Designing a minibinder against a W2 domain-containing protein

The target is a W2 domain-containing protein from Euteleostomi.

Target sequence: MSDCSTPDESLSKRVLSPEELNRHLEKLLLEDMAGDEQIFDWVEANLDESQMSAPPFLRALMTAVCKAAVTGKHGEGEGYRGKSLWAQVDTTIIQRRLPVLLKYLNSDTERQLQALYALQALIVKLDQPPNLLRMFFDCLYDEDVISEDAFYKWENSKDPGEQQGKGVALKSVTAFFTWLREAEEESEDN

Starting binder sequence: VEEARRKLAFLIRYYRKFVRENAGNAGDDDVKREREELQQRIARLRRRVAREEEEERRRRGRQ

The two are predicted to dock like this:
Amino acid sequence: MSDCSTPDESLSKRVLSPEELNRHLEKLLLEDMAGDEQIFDWVEANLDESQMSAPPFLRALMTAVCKAAVTGKHGEGEGYRGKSLWAQVDTTIIQRRLPVLLKYLNSDTERQLQALYALQALIVKLDQPPNLLRMFFDCLYDEDVISEDAFYKWENSKDPGEQQGKGVALKSVTAFFTWLREAEEESEDN
Amino acid sequence: VEEARRKLAFLIRYYRKFVRENAGNAGDDDVKREREELQQRIARLRRRVAREEEEERRRRGRQ
């Protein structure tokens, strides 16, 4: 419910909680199948510029886009029941949302790191499907959504608030980082 | 377009090296999975390069 004790807030956009941001963005992306312009319009109507670059929005956006792209045993008729043995990424959904992702992540390493934390949390929520994180990392790197610097910052992060599921996540992407370091070394050799 | 081409070129070289270095273990499940992932990445980057090259040709043809 609205916070009626907040003076002068009626002239500005109401601050949406992280839960409200998740709910609205999931509705737009998963239920309404909103086009990119509808997403841009919603964001501009409800958030100011500082909120557009802040973790609650960036994480909600990344979570909604990635949830929309997760496929697997869904085609077996019933909803997901807690485990997905065959979870996969439909990269065409990620590709379709590139304009939205690139706009708000803005080639900014810190925003991209927040997106990776959201992805880490999503993988935990899905009960750590074995190749899912690797598939996302491959796609996000190959489409230039997330930079090498952000991946390395995520790999090396000791942020105590972001350690849930990190050990399993790191194991699942060992081959990705092995590849990434080789790509960096070859670029430096000219 | 140049960035996509660079990523593709490296990925193809890395794939060839991976297959060569793991030729004795080609039947291993982890080797098979990694080979398939690299193939899918190569296919995706080929499509990205083709798309960006077509867009570039359209821009030039509008002169």

All structures and effects described here are predictions from a structural model, and none has been verified by measurement.

1. The model suggests that E37F leaves affinity for the target far higher than in the starting design. In binder helix 2, Glu37 sits near the like charge of target Asp138, whereas Phe37 rests against target Asn131, Arg134 and Met135. The gain probably comes from both relieving repulsion and covering this patch with a nonpolar ring. This candidate becomes the reference, the design on which further mutations are made.

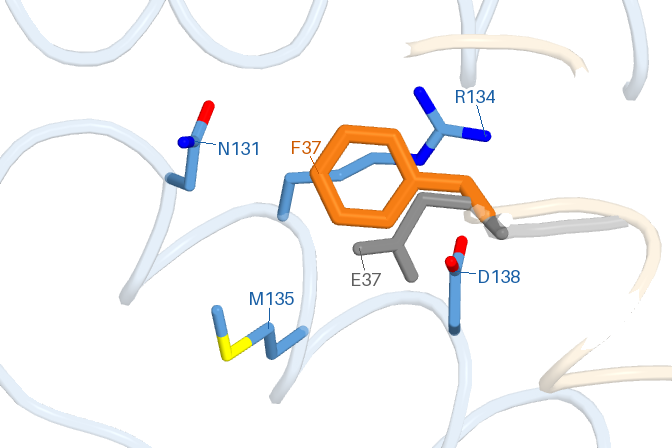
E37F beside target Asn131, Arg134, Met135 and Asp138, with the old side chain in gray, the new one in orange and target residues in blue. Only one of the repeated predictions is pictured each time, with dashes for its possible hydrogen bonds; the discussion ignores those that don't recur across predictions.

2. R13G is predicted to render the binder neither more nor less potent at binding the target. Arg13 in binder helix 1 forms a salt bridge with target Glu186, and glycine makes no lasting contact, so that bridge appears to contribute little. The reference is unchanged.

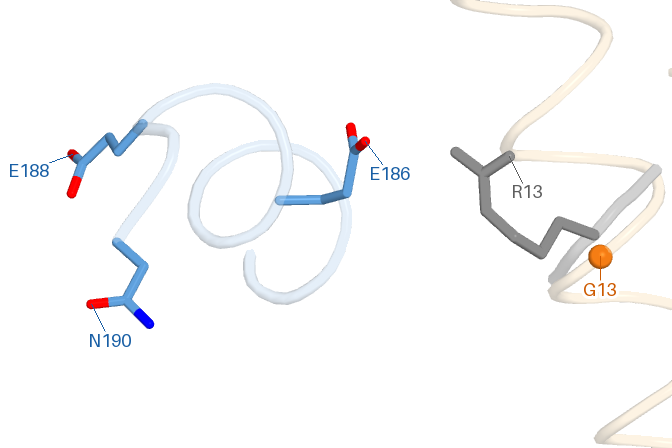
R13G with target Glu186, Glu188 and Asn190.

3. Introduced into the reference, E34K produces a large loss in predicted binding. Glu34 in binder helix 2 pairs with target Arg134, while lysine finds no steady partner. Reversing the charge removes the salt bridge and may also repel the arginine. The mutation is dropped.

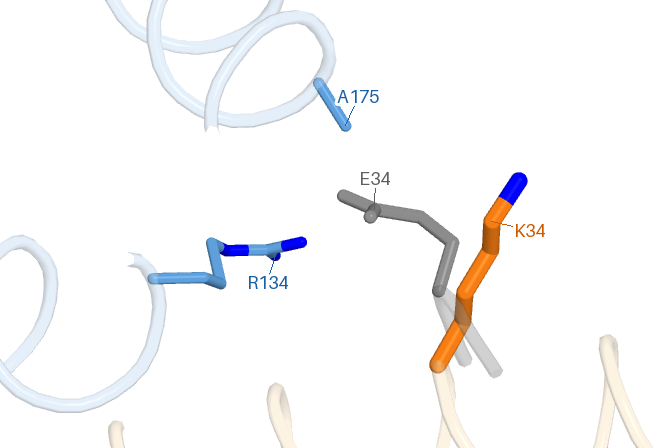
E34K with target Arg134 and Ala175.

4. Status of Y14K with L45K: predicted affinity greatly diminished versus the reference. In binder helix 1, Tyr14 lies against target Trp179 and Glu182; Lys14 still meets the tryptophan and forms a salt bridge with the glutamate. In helix 2, Lys45 keeps the leucine's contact with target Asp142 and adds a hydrogen bond to its backbone. Binder Arg48 gains polar contacts with target Glu143, while binder Lys7 stops leaning on target Tyr141. These mostly favorable-looking changes do not explain the loss, and neither mutation can be singled out. Both are dropped.

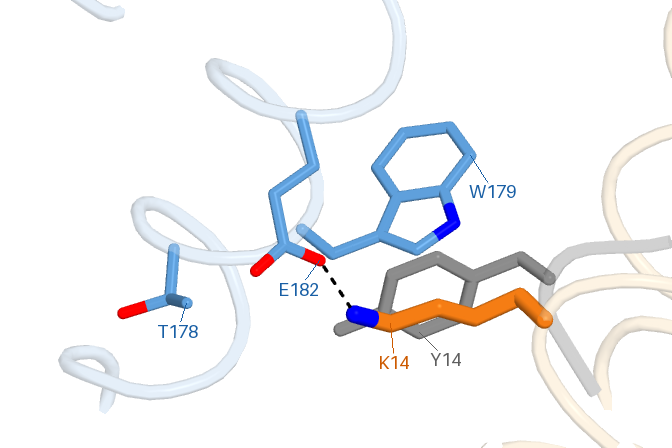
Y14K with target Thr178, Trp179 and Glu182.

5. The model suggests that R13Q with R33Q leaves affinity about where it was. Binder position 13 gives up its salt bridge and only grazes target Glu186, while position 33 in helix 2 goes from brushing target Asn131 to hydrogen bonding with it. The effects could cancel, though candidate 2 already suggests that the bridge is dispensable. The reference stays.

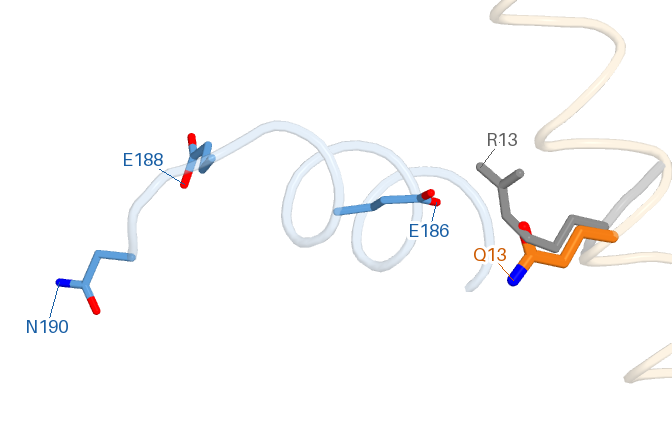
R13Q with target Glu186, Glu188 and Asn190.

6. Y14K with F37Y is expected to render the binder less potent at binding the target. Binder Lys14 again touches target Trp179 and pairs with Glu182. Binder Tyr37 stays on target Met135 but trades Asn131 and Arg134 for Asp138, to which it hydrogen bonds. Binder Arg41 and Arg44 lose contact with target Trp179 and Cys139 respectively, while binder Arg6 reaches target Ser187. The added hydroxyl may draw the ring out of place, but its effect is not isolated. Neither mutation is kept.

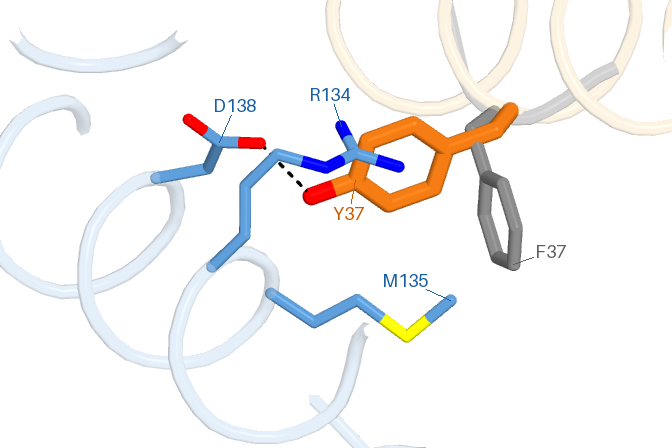
F37Y with target Arg134, Met135 and Asp138, the old binder overlaid on the new pose.

7. Introduced into the reference, Y14I produces a loss in computed binding. Isoleucine keeps the tyrosine's contact with target Glu182 but misses Trp179, and binder Leu11 loses that tryptophan too. A short, branched side chain probably cannot reach far enough to cover the indole ring. Tyr14 stays in the reference.

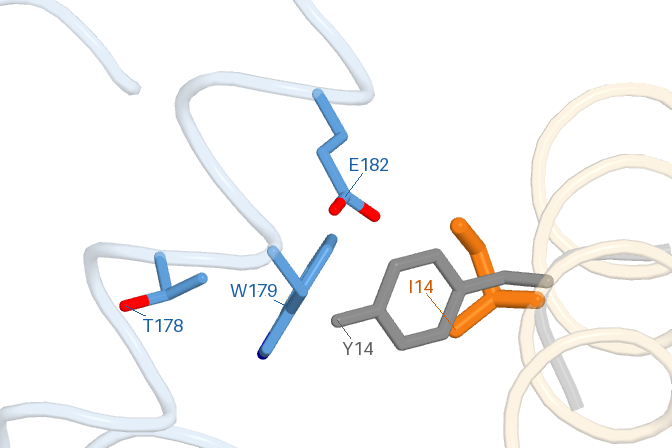
Y14I with target Thr178, Trp179 and Glu182.

8. Status of R41F: modelled affinity sharply diminished versus the reference. Arg41 in binder helix 2 lies against target Asp138 and Trp179 and forms salt bridges with Asp138 and Asp142, despite the like charge of target Arg134 nearby. Phenylalanine touches target Asp138, Tyr141, Asp142 and Trp179, and binder Arg44 loses target Cys139. Covering the aspartates without balancing their charge is the likely cost. The mutation is dropped.

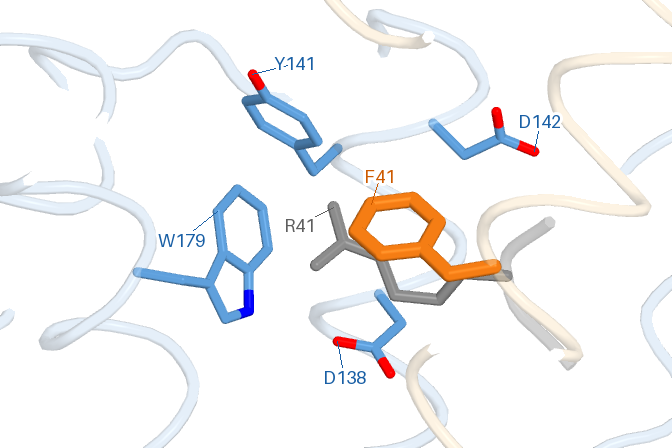
R41F with target Asp138, Tyr141, Asp142 and Trp179.

9. The model suggests that K7Y with R41P leaves affinity far lower than before. In the reference, Lys7 in binder helix 1 rests on target Tyr141, hydrogen bonds to its backbone and pairs with target Asp144. The candidate cannot be placed reliably on the target, so its contacts are unknown. It lacks the charges of both Lys7 and Arg41, and proline may distort helix 2, but these causes cannot be separated. Both mutations are discarded.

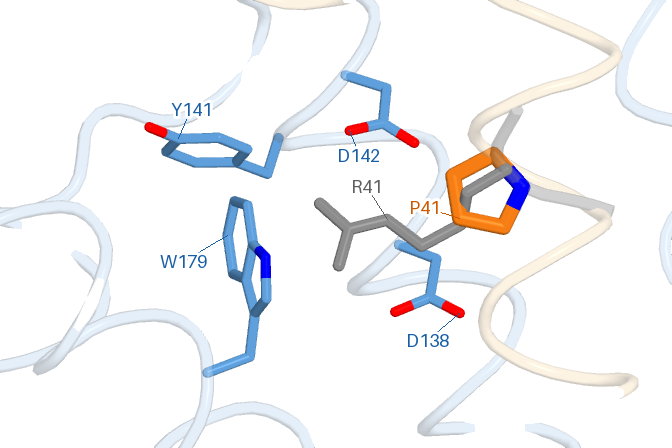
R41P with target Asp138, Tyr141, Asp142 and Trp179, the candidate overlaid on the reference pose.

10. R44V is predicted to render the binder more potent at binding the target. Arg44 in binder helix 2 touches target Cys139 and pairs with Asp142, whereas valine sits against target Thr91. Binder Arg47 gains hydrogen bonds to target Thr91 and Gln95, and binder Arg48 settles against target Glu143, though binder Phe10 loses target Glu182. The smaller side chain may let this stretch of helix fit more closely, outweighing the lost bridge. This candidate becomes the reference.

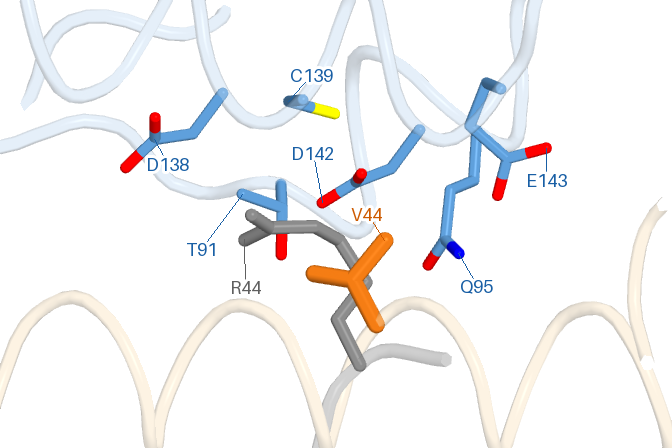
R44V with target Thr91, Gln95, Cys139, Asp142 and Glu143.

11. Introduced into the reference, F37M produces no net change in predicted binding. Methionine keeps the contacts with target Asn131 and Arg134 but not Met135, and binder Val44 picks up target Glu143. A flexible nonpolar side chain seems able to stand in for the ring. The reference keeps Phe37.

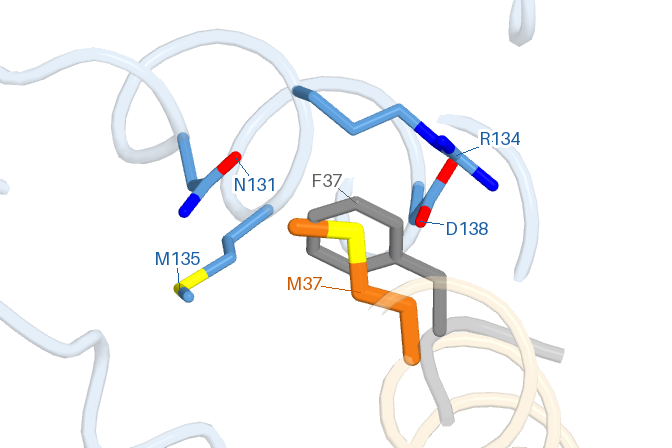
F37M with target Asn131, Arg134, Met135 and Asp138.

12. Status of R41Q: computed affinity diminished versus the reference. The salt bridges to target Asp138 and Asp142 disappear, glutamine holds no stable contact, and the binder sits differently on the target. Together with R41F, this suggests that neither bulk nor polarity replaces the arginine's charge. Arg41 is kept.

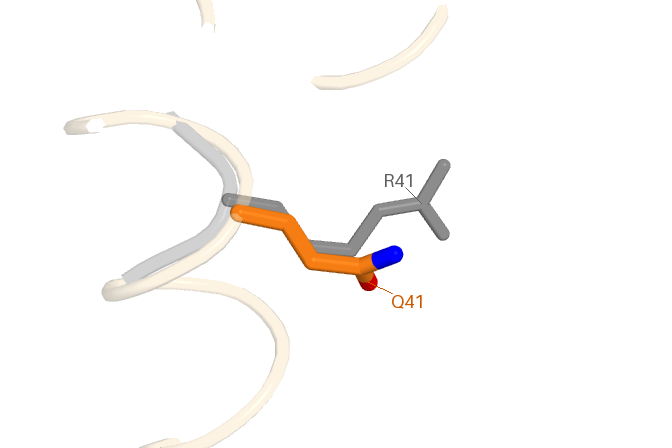
R41Q with the old binder overlaid on the new pose and no target residue near enough to draw.

13. The model suggests that E34L leaves affinity lower than before. Leucine only brushes target Arg134, the glutamate's salt-bridge partner. The loss is milder than with E34K on the earlier reference, consistent with removing an attraction costing less than reversing it. The mutation is dropped.

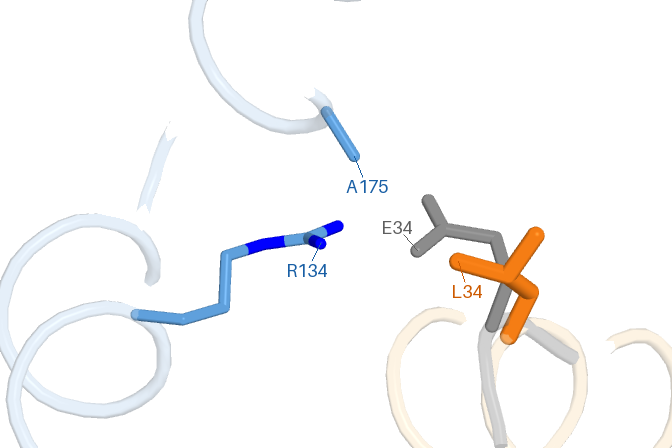
E34L with target Arg134 and Ala175.

14. F37K is expected to render the binder far less potent at binding the target. Lysine keeps none of the ring's contacts with target Asn131, Arg134 and Met135, and the binder shifts to another pose. A positive charge probably fits poorly beside Arg134, much as the original negative one does beside target Asp138. The reference is unchanged.

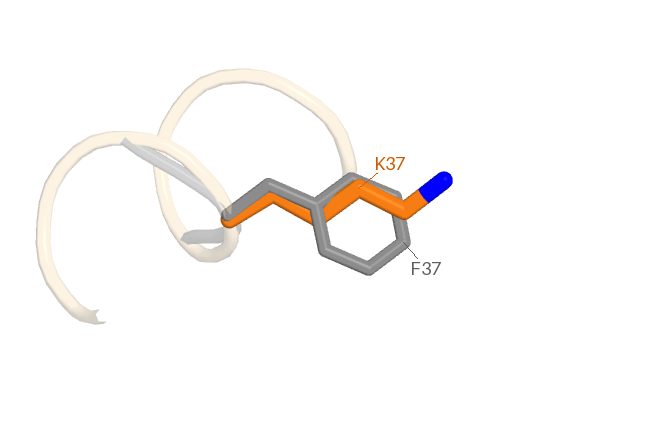
F37K with the old binder overlaid on the new pose and no target residue within drawing range.

15. Introduced into the reference, E3Q produces essentially no change in modelled binding. Glu3 in binder helix 1 lies near target Asp144, and glutamine removes the like charge without forming a steady contact. Binder Val44 also gains contact with target Glu143. The repulsion appears to cost little, and the mutation is not kept.

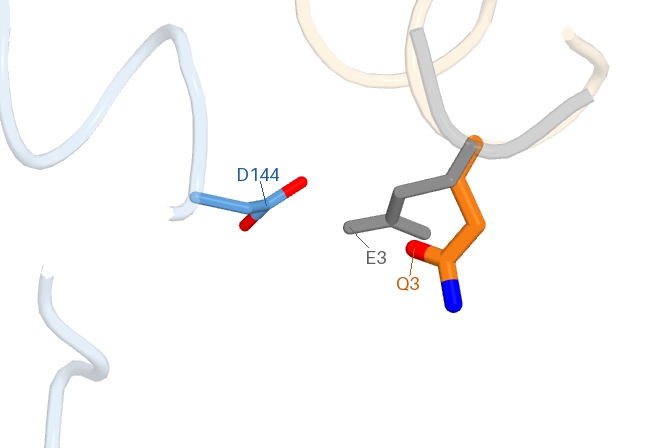
E3Q with target Asp144.

16. Status of L11A with Y14K: predicted affinity improved over the reference. In binder helix 1, both positions stay in contact with target Trp179, and Lys14 adds a salt bridge to target Glu182. Binder Phe10 regains Glu182, binder Leu38 reaches Trp179, and binder Arg41 is no longer close to target Arg134. Alanine may make room for both helices to close around the tryptophan. Y14K also appears in candidates 4 and 6, which lose ground, so context seems to matter, and neither mutation can be credited alone. This candidate becomes the reference.

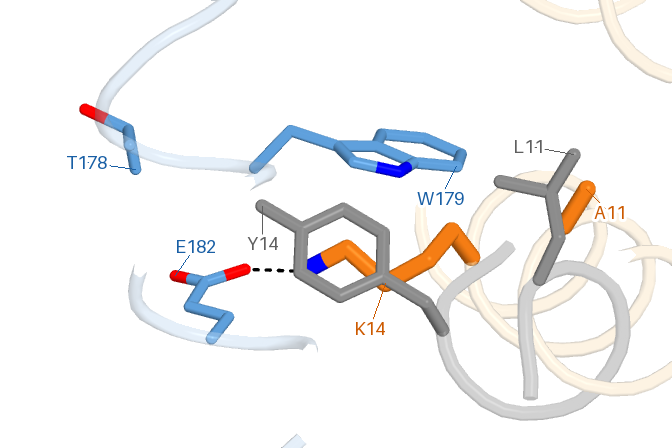
L11A and Y14K with target Thr178, Trp179 and Glu182.

17. The model suggests that E3D with R33K leaves affinity about where it was. Both mutations preserve charge and contacts: binder Asp3 remains near target Asp144, and binder Lys33, like the arginine, only grazes target Asn131. Neither is carried forward.

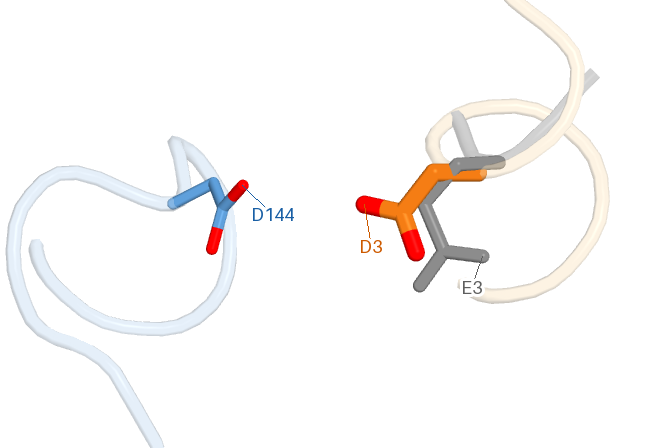
E3D with target Asp144.

The best design overall is candidate 16, which carries L11A, Y14K, E37F and R44V. It is predicted to bind far better than the start, and its interface is modelled with confidence.

Final binder sequence: VEEARRKLAFAIRKYRKFVRENAGNAGDDDVKREREFLQQRIAVLRRRVAREEEEERRRRGRQ

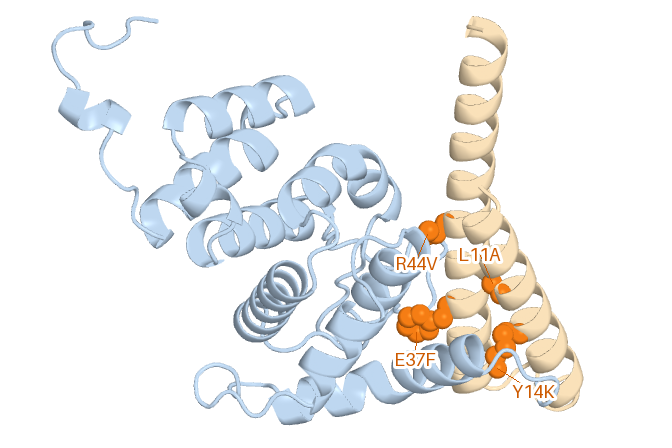
The final complex, with the target in pale blue, the binder in pale orange and side chains that differ from the start as orange spheres.

The predictions favor a binder whose helix 2 matches the target's charges: an acid at position 34 for target Arg134, and arginine at 41 for target Asp138 and Asp142. Between them, position 37 does best with a sizeable nonpolar side chain, phenylalanine or methionine. At 44, compact valine is preferred to arginine, with binder Arg47 reaching target Thr91 and Gln95, and binder Arg48 and Arg51 pairing with target Asp144 and Glu143 respectively.

On helix 1, the predictions favor Ala11 and Lys14 as a pair, which join binder Phe10, Leu38 and Arg41 around target Trp179. Binder Lys7 engages target Tyr141 and Asp144, though it is never tested alone, and binder positions 3, 13 and 33 tolerate the mutations tried. The changes to avoid are a charge of either sign at 37, loss of the acid at 34, a neutral residue at 41, and a side chain at 14 that cannot reach target Trp179.